A phenylalanine on a target helix is the landmark of this site, with a methionine and a leucine extending the hydrophobic surface and charged residues lying alongside. The target is a peptidase M48 domain-containing protein from Cyanophyceae, possibly just one domain of it, and the binder is a 63-residue, two-helix minibinder. Every structure and every change in binding here is computed, not measured.

Target sequence: MINSRSSDTYIRGFEYLQMVRGFALESRMVDVMENLRDSTIICNWIGQNIDSVNAQLSTYLQACHECFYPEERRNIQIFGVPLAQSLGIDGMCNIWMAPITILIDVGRMAPEDWLGLVAHEYAHAHVASVGHNQEFANVLFHLCLGLGFPLPIWETETMEKNLRSWPYCRSMTDPLAFWRGEIVID

Starting binder: NEEDEELMDALQEALKIVREMRDEVMRKWEEGSREKLKELSKIEAELELDILSLYVYMEEQEE

This is the structural model for those sequences.
């Protein structure tokens, strides 16, 4: 009579979201209860698929690490998560945790652009600072060279704005479509 | 049914109250607030799972 079912899957997805909410700078950054139908669908999808997403993000994290000598690397963990749409951000880096924790909303950009998102947050983790100053710029330039991105060019007066906006990739119209499992795989 | 809908309303009201209490703890930060916040966050998560589970149950009953 007892079967493994979709109800068990959504519980695993919910438990995952609760865990990553604890890593966010504020608990409201991870909020899945605004629409119960969507919440159920998203939790089921996460329960089935998040390990695959996080494996890809871990590959990108390792690619960033490989741009630096081992003694330069900080202890960093990375997780995919739907971030609250009201935030208007694609990812975040919590430098106040051990390990330093990167959260990425992979639904906000196409998969080919995820490495750039990871590199941005990795630069914050490497510097251990939330600012988009010269130290961040130096780390980001190094990552661009190591990962094969075009080098960003900033004027001193616009540096912080330009660094904050990097990578300059097109945002997905509906980030939650990914998390509901609605994105067609070519 | 009416009983399930009343339970859902009660759970959602409880969640709203817990979130308001959490917001108040954040606003009036003092000694002990960190532990209160952890406790409220646990209660919040338990209510959220109860709401989600009740929703799934109610959707199954429509079939």
């Amino acid at each position: 009579m007892i079967n493994s079912r979709s109800s068990d899957t959504y519980i695993r997805g919910f438990e995952y979201l609760q865990m990553v909410r604890g890593f966010a700078l504020e608990s409201r950054m991870v909020d899945v209860m605004e629409n119960l139908r969507d919440s159920t669908i998203i939790c089921n999808w996460i329960g089935q698929n998040i390990d695959s997403v996080n494996a890809q993000l871990s590959t990108y994290l390792q690619a960033c690490h490989e741009c630096f000598y081992p003694e330069e690397r900080r202890n960093i963990q990375i997780f995919g998560v739907p971030l609250a749409q009201s935030l208007g951000i694609d990812g975040m880096c919590n430098i106040w945790m051990a390990p330093i924790t990167i959260l990425i909303d992979v639904g906000r950009m196409a998969p080919e652009d995820w490495l750039g998102l990871v590199a941005h947050e990795y630069a914050h983790a490497h510097v251990a600072s939330v600012g988009h100053n010269q130290e961040f710029a130096n780390v980001l330039f190094h990552l661009c060279l190591g990962l094969g991105f075009p080098l960003p060019i900033w004027e001193t007066e616009t540096m912080e704005k330009n660094l904050r906006s990097w990578p300059y990739c097109r945002s997905m119209t509906d980030p939650l479509a990914f998390w509901r499992g609605e994105i067609v795989i070519d | 049914n009416e009983e399930d809908e009343e339970l859902m309303d009660a759970l959602q009201e409880a969640l709203k109250i817990v979130r308001e209490m959490r917001d108040e703890v954040m606003r009036k930060w003092e000694e002990g607030s960190r532990e209160k916040l952890k406790e409220l966050s646990k209660i919040e998560a338990e209510l959220e799972l109860d709401i989600l589970s009740l929703y799934v149950y109610m959707e199954e009953q429509e079939e």

Each mutant is built on the incumbent, the best design so far, and compared with it. Substitutions are always in the binder.

## Mutant 1: positions 12 and 48

Q: Binder Q12 grazes target L36. Binder E48 packs against target F14 and M33 and forms a salt bridge with R21, near the like-charged D31. What follows from Q to M at position 12 and E to N at position 48?

A: The mutant is far less likely to bind, by the model, and is dropped. It has no reliable pose. Asparagine is shorter and cannot form the salt bridge, a plausible cause, though the two substitutions are not separated.

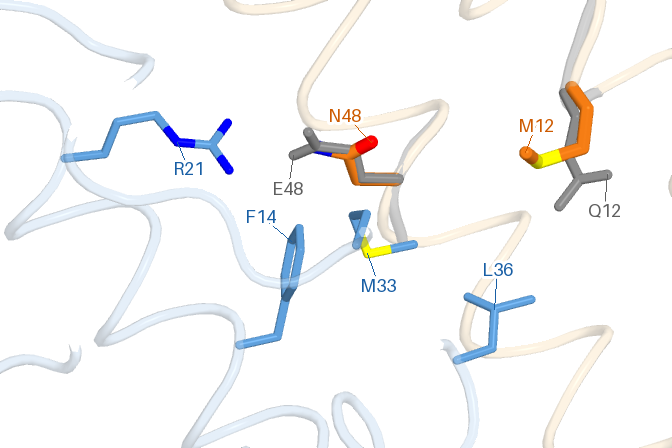
E to N at 48 and Q to M at 12, laid onto the earlier pose near target F14, R21, M33 and L36, with old side chains gray, new ones orange and target residues blue. Only one of the repeated predictions is pictured each time, with dashes for its possible hydrogen bonds; the text counts only contacts that most of the models share.

## Mutant 2: position 22

Q: On the first helix, binder R22 hydrogen-bonds to target S27 and sits close to target R28. What does R to Q at position 22 do?

A: It is predicted to be helpful, and this mutant becomes the incumbent. Q22 only brushes R28, while binder R19 now packs against R28 and hydrogen-bonds to it through the backbone, despite their like charges. Removing a positive charge probably eases repulsion around this target loop.

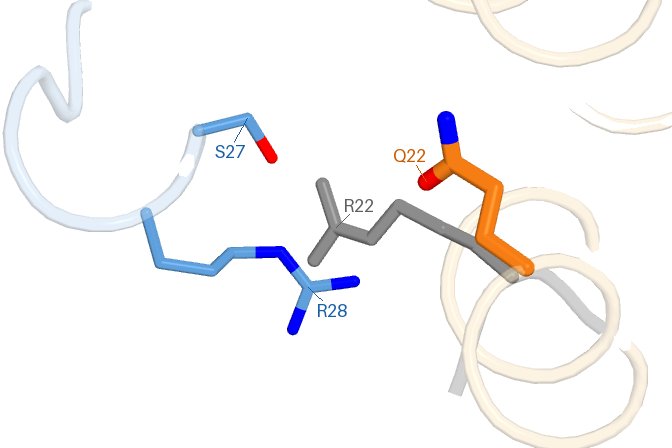
R to Q at 22, with target S27 and R28.

## Mutant 3: position 55

Q: Binder Y55, on the second helix, rests against target L36 and R37. How does Y to F at position 55 fare?

A: The substitution is predicted to be harmless but no real gain, so the incumbent stays. F55 keeps the same partners, and binder E59 gains a salt bridge with target R37. The ring seems to do the packing without the hydroxyl.

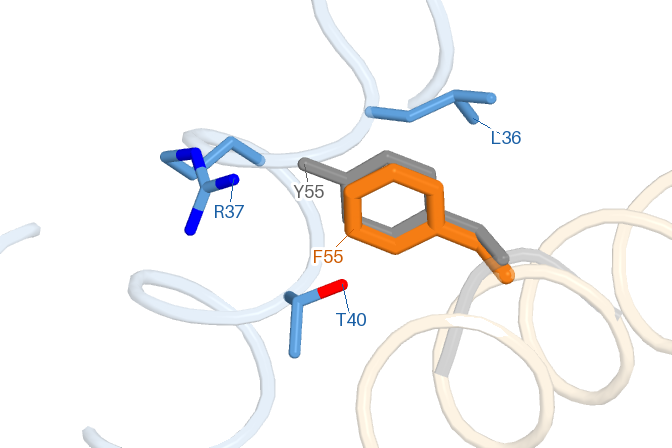
Y to F at 55, with target L36, R37 and T40.

## Mutant 4: positions 44 and 49

Q: Binder E44 lightly touches target R21, and binder L49 packs against target F14. What about E to K at position 44 with L to I at position 49?

A: Together they are predicted to be very harmful, and both are discarded. I49 still meets F14, K44 grazes target S27, and binder R19 loses its backbone hydrogen bond to target R28. A lysine near the target's arginines may be repelled, or the branched isoleucine may fit less well.

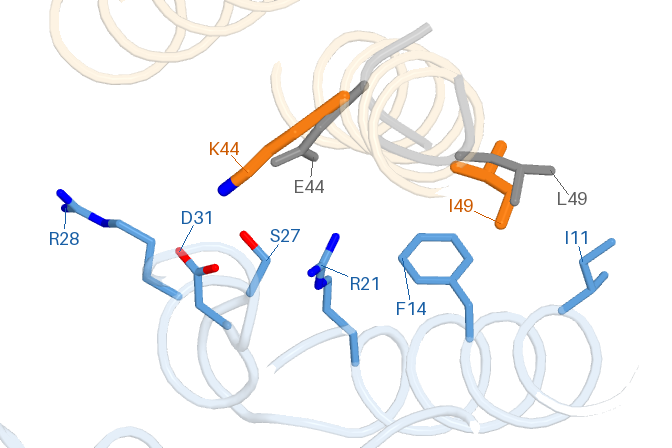
L to I at 49 and E to K at 44, with target F14, R21, S27 and R28.

## Mutant 5: positions 12, 46 and 55

Q: Binder Q12 skims target L36, binder E46 has no lasting contact, and binder Y55 lies against target L36 and R37. What comes of Q to K at position 12, E to A at position 46 and Y to F at position 55?

A: By the model, the mutant is about as likely to bind as the incumbent, which remains. K12 and A46 contribute little contact. F55 also reaches target T40 and binder E59 pairs with target R37, but binder R19 stops packing against target R28. These shifts may be minor or may cancel.

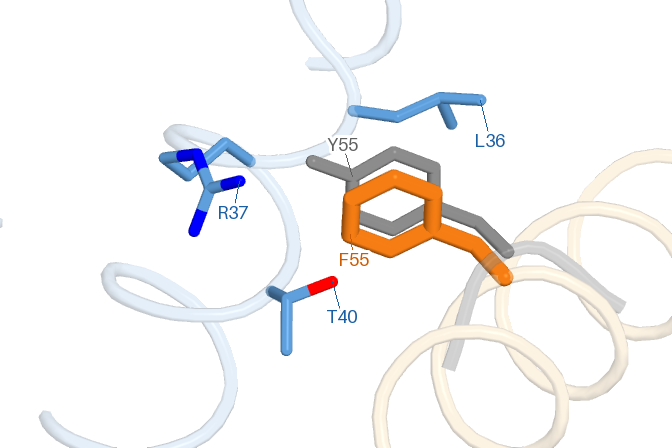
Y to F at 55, beside target L36, R37 and T40.

## Mutant 6: positions 12, 51 and 53

Q: Binder Q12 grazes target L36, binder I51 packs against target M33 and L36, and binder S53 hydrogen-bonds to target Y10. What is the effect of Q to K at position 12, I to M at position 51 and S to T at position 53?

A: This mutant is more likely to bind, by the model, and all three substitutions carry forward. K12 and M51 keep the old partners, while T53 packs against Y10 in place of the hydrogen bond. Flexible methionine and threonine's extra methyl may fit the hydrophobic surface better, but no substitution can be credited alone.

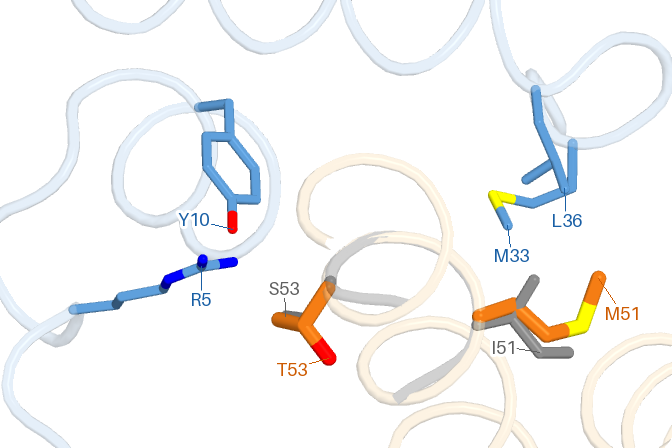
I to M at 51 and S to T at 53, with target Y10, M33 and L36.

## Mutant 7: positions 9 and 34

Q: Neither binder D9 nor binder R34 makes steady contact with the target. What happens with D to G at position 9 and R to P at position 34?

A: The pair is predicted to be harmless, and the incumbent is retained. The new residues also stay clear of the target. Glycine and proline can destabilize helices, but no such cost is evident here.

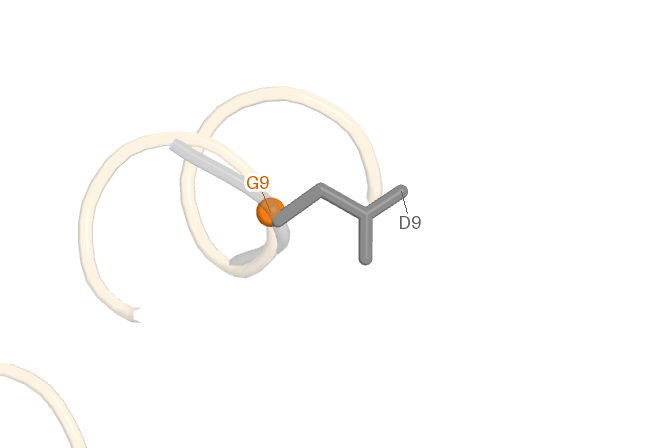
D to G at 9, with no target residue close enough to draw.

## Mutant 8: position 41

Q: Binder S41 has no regular partner on the target. What does S to E at position 41 bring?

A: Predicted binding is essentially unchanged, so the substitution is not kept. E41 hydrogen-bonds to target S27, while binder R19 no longer packs against target R28. The gain may simply offset the loss.

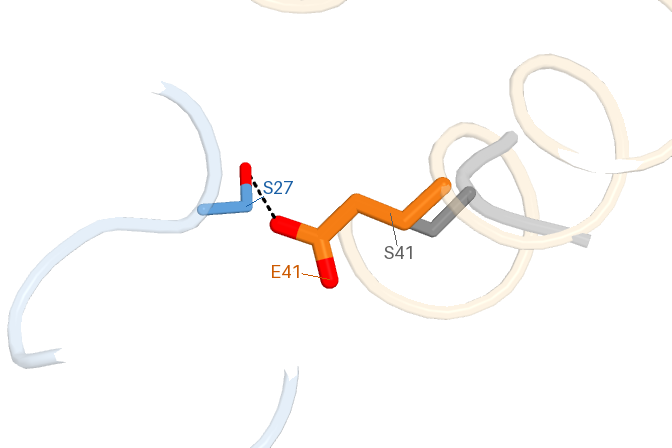
S to E at 41, with target S27.

## Mutant 9: positions 48, 57 and 60

Q: Binder E48 meets target F14, M33 and R21 and by now also hydrogen-bonds to Q18, whereas binder Y57 and E60 lack steady contacts. How does the design respond to E to S at position 48, Y to I at position 57 and E to Y at position 60?

A: The model makes it much less likely to bind, and it is set aside. No dependable pose emerges. Small, neutral serine at 48 is the leading suspect, since only that position had steady contacts to lose.

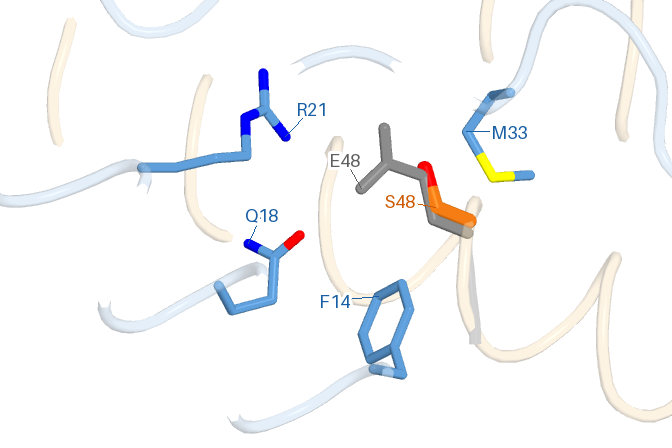
E to S at 48, with target F14, Q18, R21 and M33.

## Mutant 10: position 52

Q: Binder L52 nestles against target F14, M33 and S39. What does L to S at position 52 do?

A: This lone substitution is predicted to be severely harmful, and leucine stays. The model cannot place the binder with confidence. Serine probably leaves a gap and puts a polar group against hydrophobic side chains.

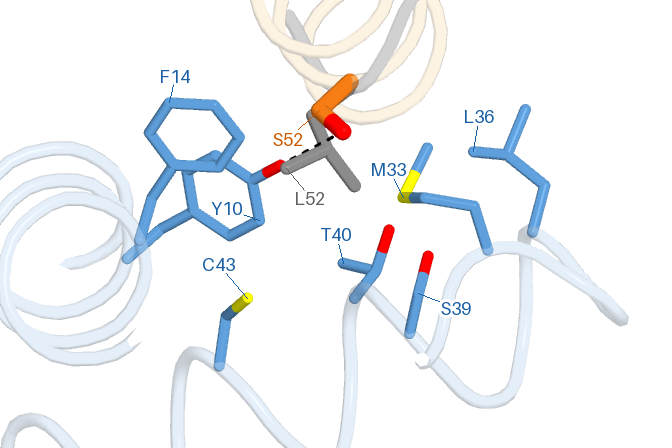
L to S at 52, with target F14, M33, S39 and their neighbors.

## Mutant 11: positions 8, 48 and 52

Q: Binder M8 packs against target L36. Binder E48 and L52 share target F14 and M33, with E48 also bonded to Q18 and R21. What results from M to L at position 8, E to Q at position 48 and L to Q at position 52?

A: Binding is far less likely, by the model, and nothing carries forward. The pose is uncertain. Glutamine removes the charge at 48 and adds polarity at 52, and either could be responsible. The effect of L8 is unknown.

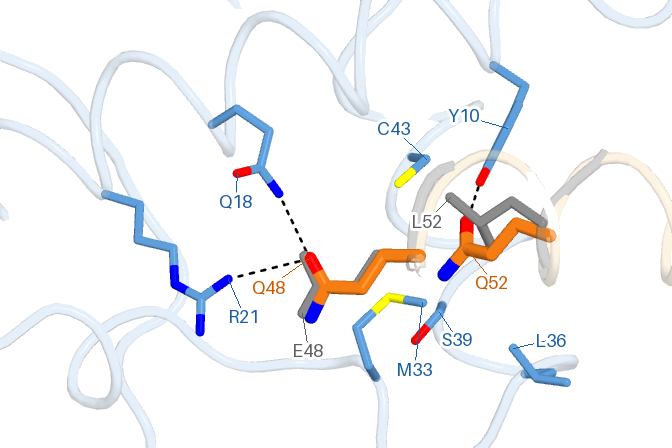
L to Q at 52 and E to Q at 48, with target Q18, R21, M33 and L36.

## Mutant 12: positions 44, 52 and 55

Q: Binder E44 now forms a salt bridge with target R21. Binder L52 contacts target F14, M33 and S39, and binder Y55 covers target L36, R37 and T40. What about E to Q at position 44, L to N at position 52 and Y to Q at position 55?

A: The set is predicted to be very harmful and is rejected. There is no trustworthy pose. Amides replace a charged group and two packing side chains, so the damage may be shared.

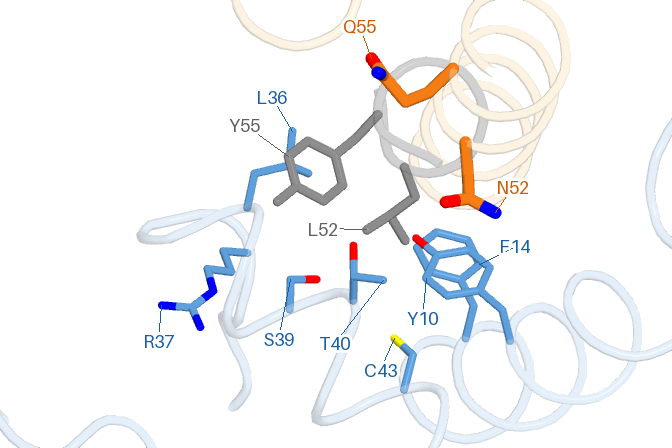
L to N at 52 and Y to Q at 55, with target F14, L36, R37, S39 and T40.

## Mutant 13: position 52

Q: Binder L52 sits against target F14, M33 and S39. How does L to V at position 52, a smaller hydrophobic residue, fare?

A: The mutant is far less likely to bind, by the model, so the incumbent holds. V52 touches target Y10 and M33 but misses F14 and S39, and binder T53 gains a hydrogen bond to Y10. Hydrophobicity alone seems insufficient without leucine's reach and shape.

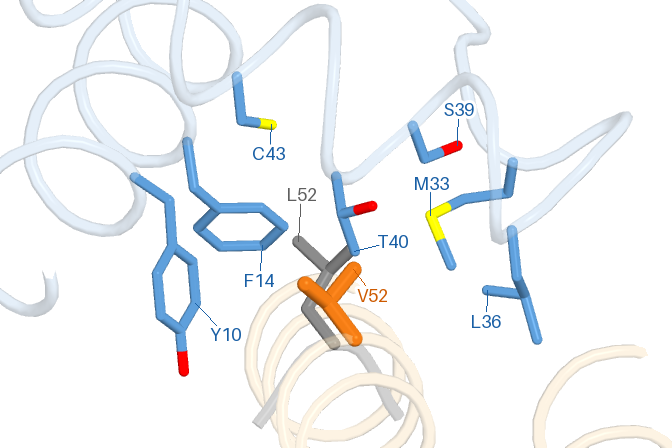
L to V at 52, with target Y10, F14, M33 and S39.

## Mutant 14: positions 15 and 26

Q: Binder L15 and M26, on the first helix, have no steady target contacts. What follows from L to H at position 15 and M to K at position 26?

A: The pair is predicted to be helpful and gives a new incumbent. H15 makes no steady contact, but binder K26 forms a salt bridge with target E26. That charge pairing is the likeliest explanation, although K26 is not tested alone.

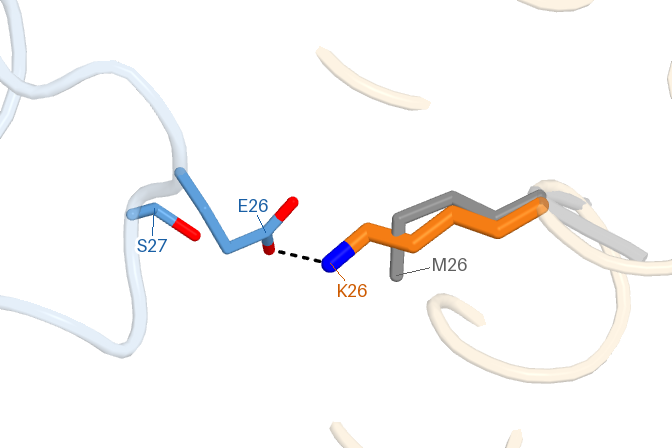
M to K at 26, with target E26 and S27.

## Mutant 15: position 48

Q: Binder E48 packs against target F14 and M33, hydrogen-bonds to Q18 and pairs with R21. What does E to D at position 48 change?

A: The mutant is less likely to bind, by the model, and glutamate stays. D48 keeps the packing and salt bridge but loses the bond to Q18, and binder K26 comes near the like-charged target R28. The drop is milder than in the mutants with a neutral residue here, though those carry other substitutions. Both charge and length probably matter.

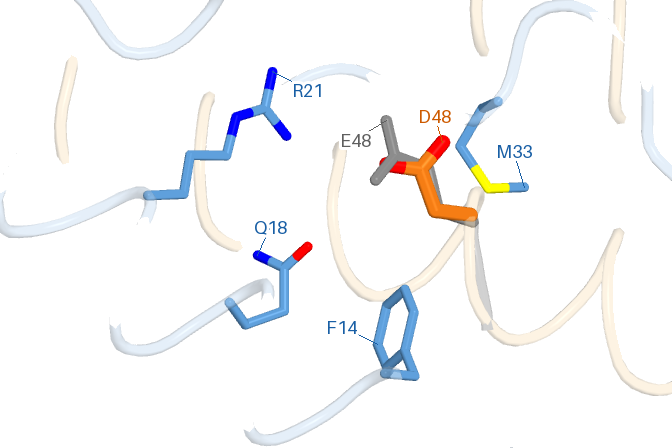
E to D at 48, with target F14, Q18, R21 and M33.

## Mutant 16: positions 23 and 52

Q: Binder D23 forms a salt bridge with target R28, and binder L52 packs against target F14, M33, S39 and T40. What comes of D to H at position 23 and L to A at position 52?

A: Both are discarded, as the combination is predicted to be strongly harmful. No convincing pose is found. Alanine likely underfills the space, as serine and valine seem to, and losing the acid at 23 may add to the cost.

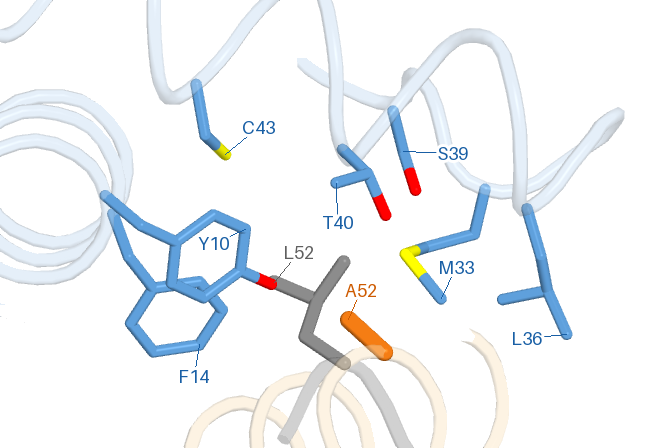
L to A at 52, with target F14, M33, S39 and T40.

## What the target wants

The best design is mutant 14, which carries K12, H15, Q22, K26, M51 and T53. By the model, it is far more likely to bind than the starting design, and its interface is confidently predicted.

Final binder: NEEDEELMDALKEAHKIVREMQDEVKRKWEEGSREKLKELSKIEAELELDMLTLYVYMEEQEE

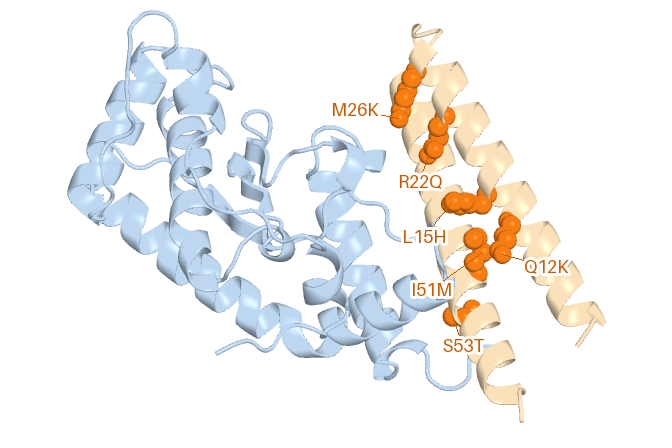
The whole final complex, with the target pale blue, the binder pale orange and side chains that differ from the start as orange spheres.

The predictions favor an interface carried by binder positions 48 and 52. Position 52 calls for leucine against target F14 and M33. Position 48 does best with glutamate, which reaches both target R21 and Q18. Around them, the favored design has L49 on target F14, M51 on target M33 and L36, M8 on target L36, and T53 and V56 on target Y10. Either tyrosine or phenylalanine serves at 55.

At the polar edge, the predictions favor neutral Q22, which ends up hydrogen-bonded to target R28. The best design also pairs binder D23 with target R28, E44 with target R21, R19 with target D31 and K26 with target E26, though none of these pairings is tested in isolation.

The predictions argue against smaller or polar residues at 52, a shorter or neutral residue at 48, arginine at 22, and lysine at 44 combined with isoleucine at 49.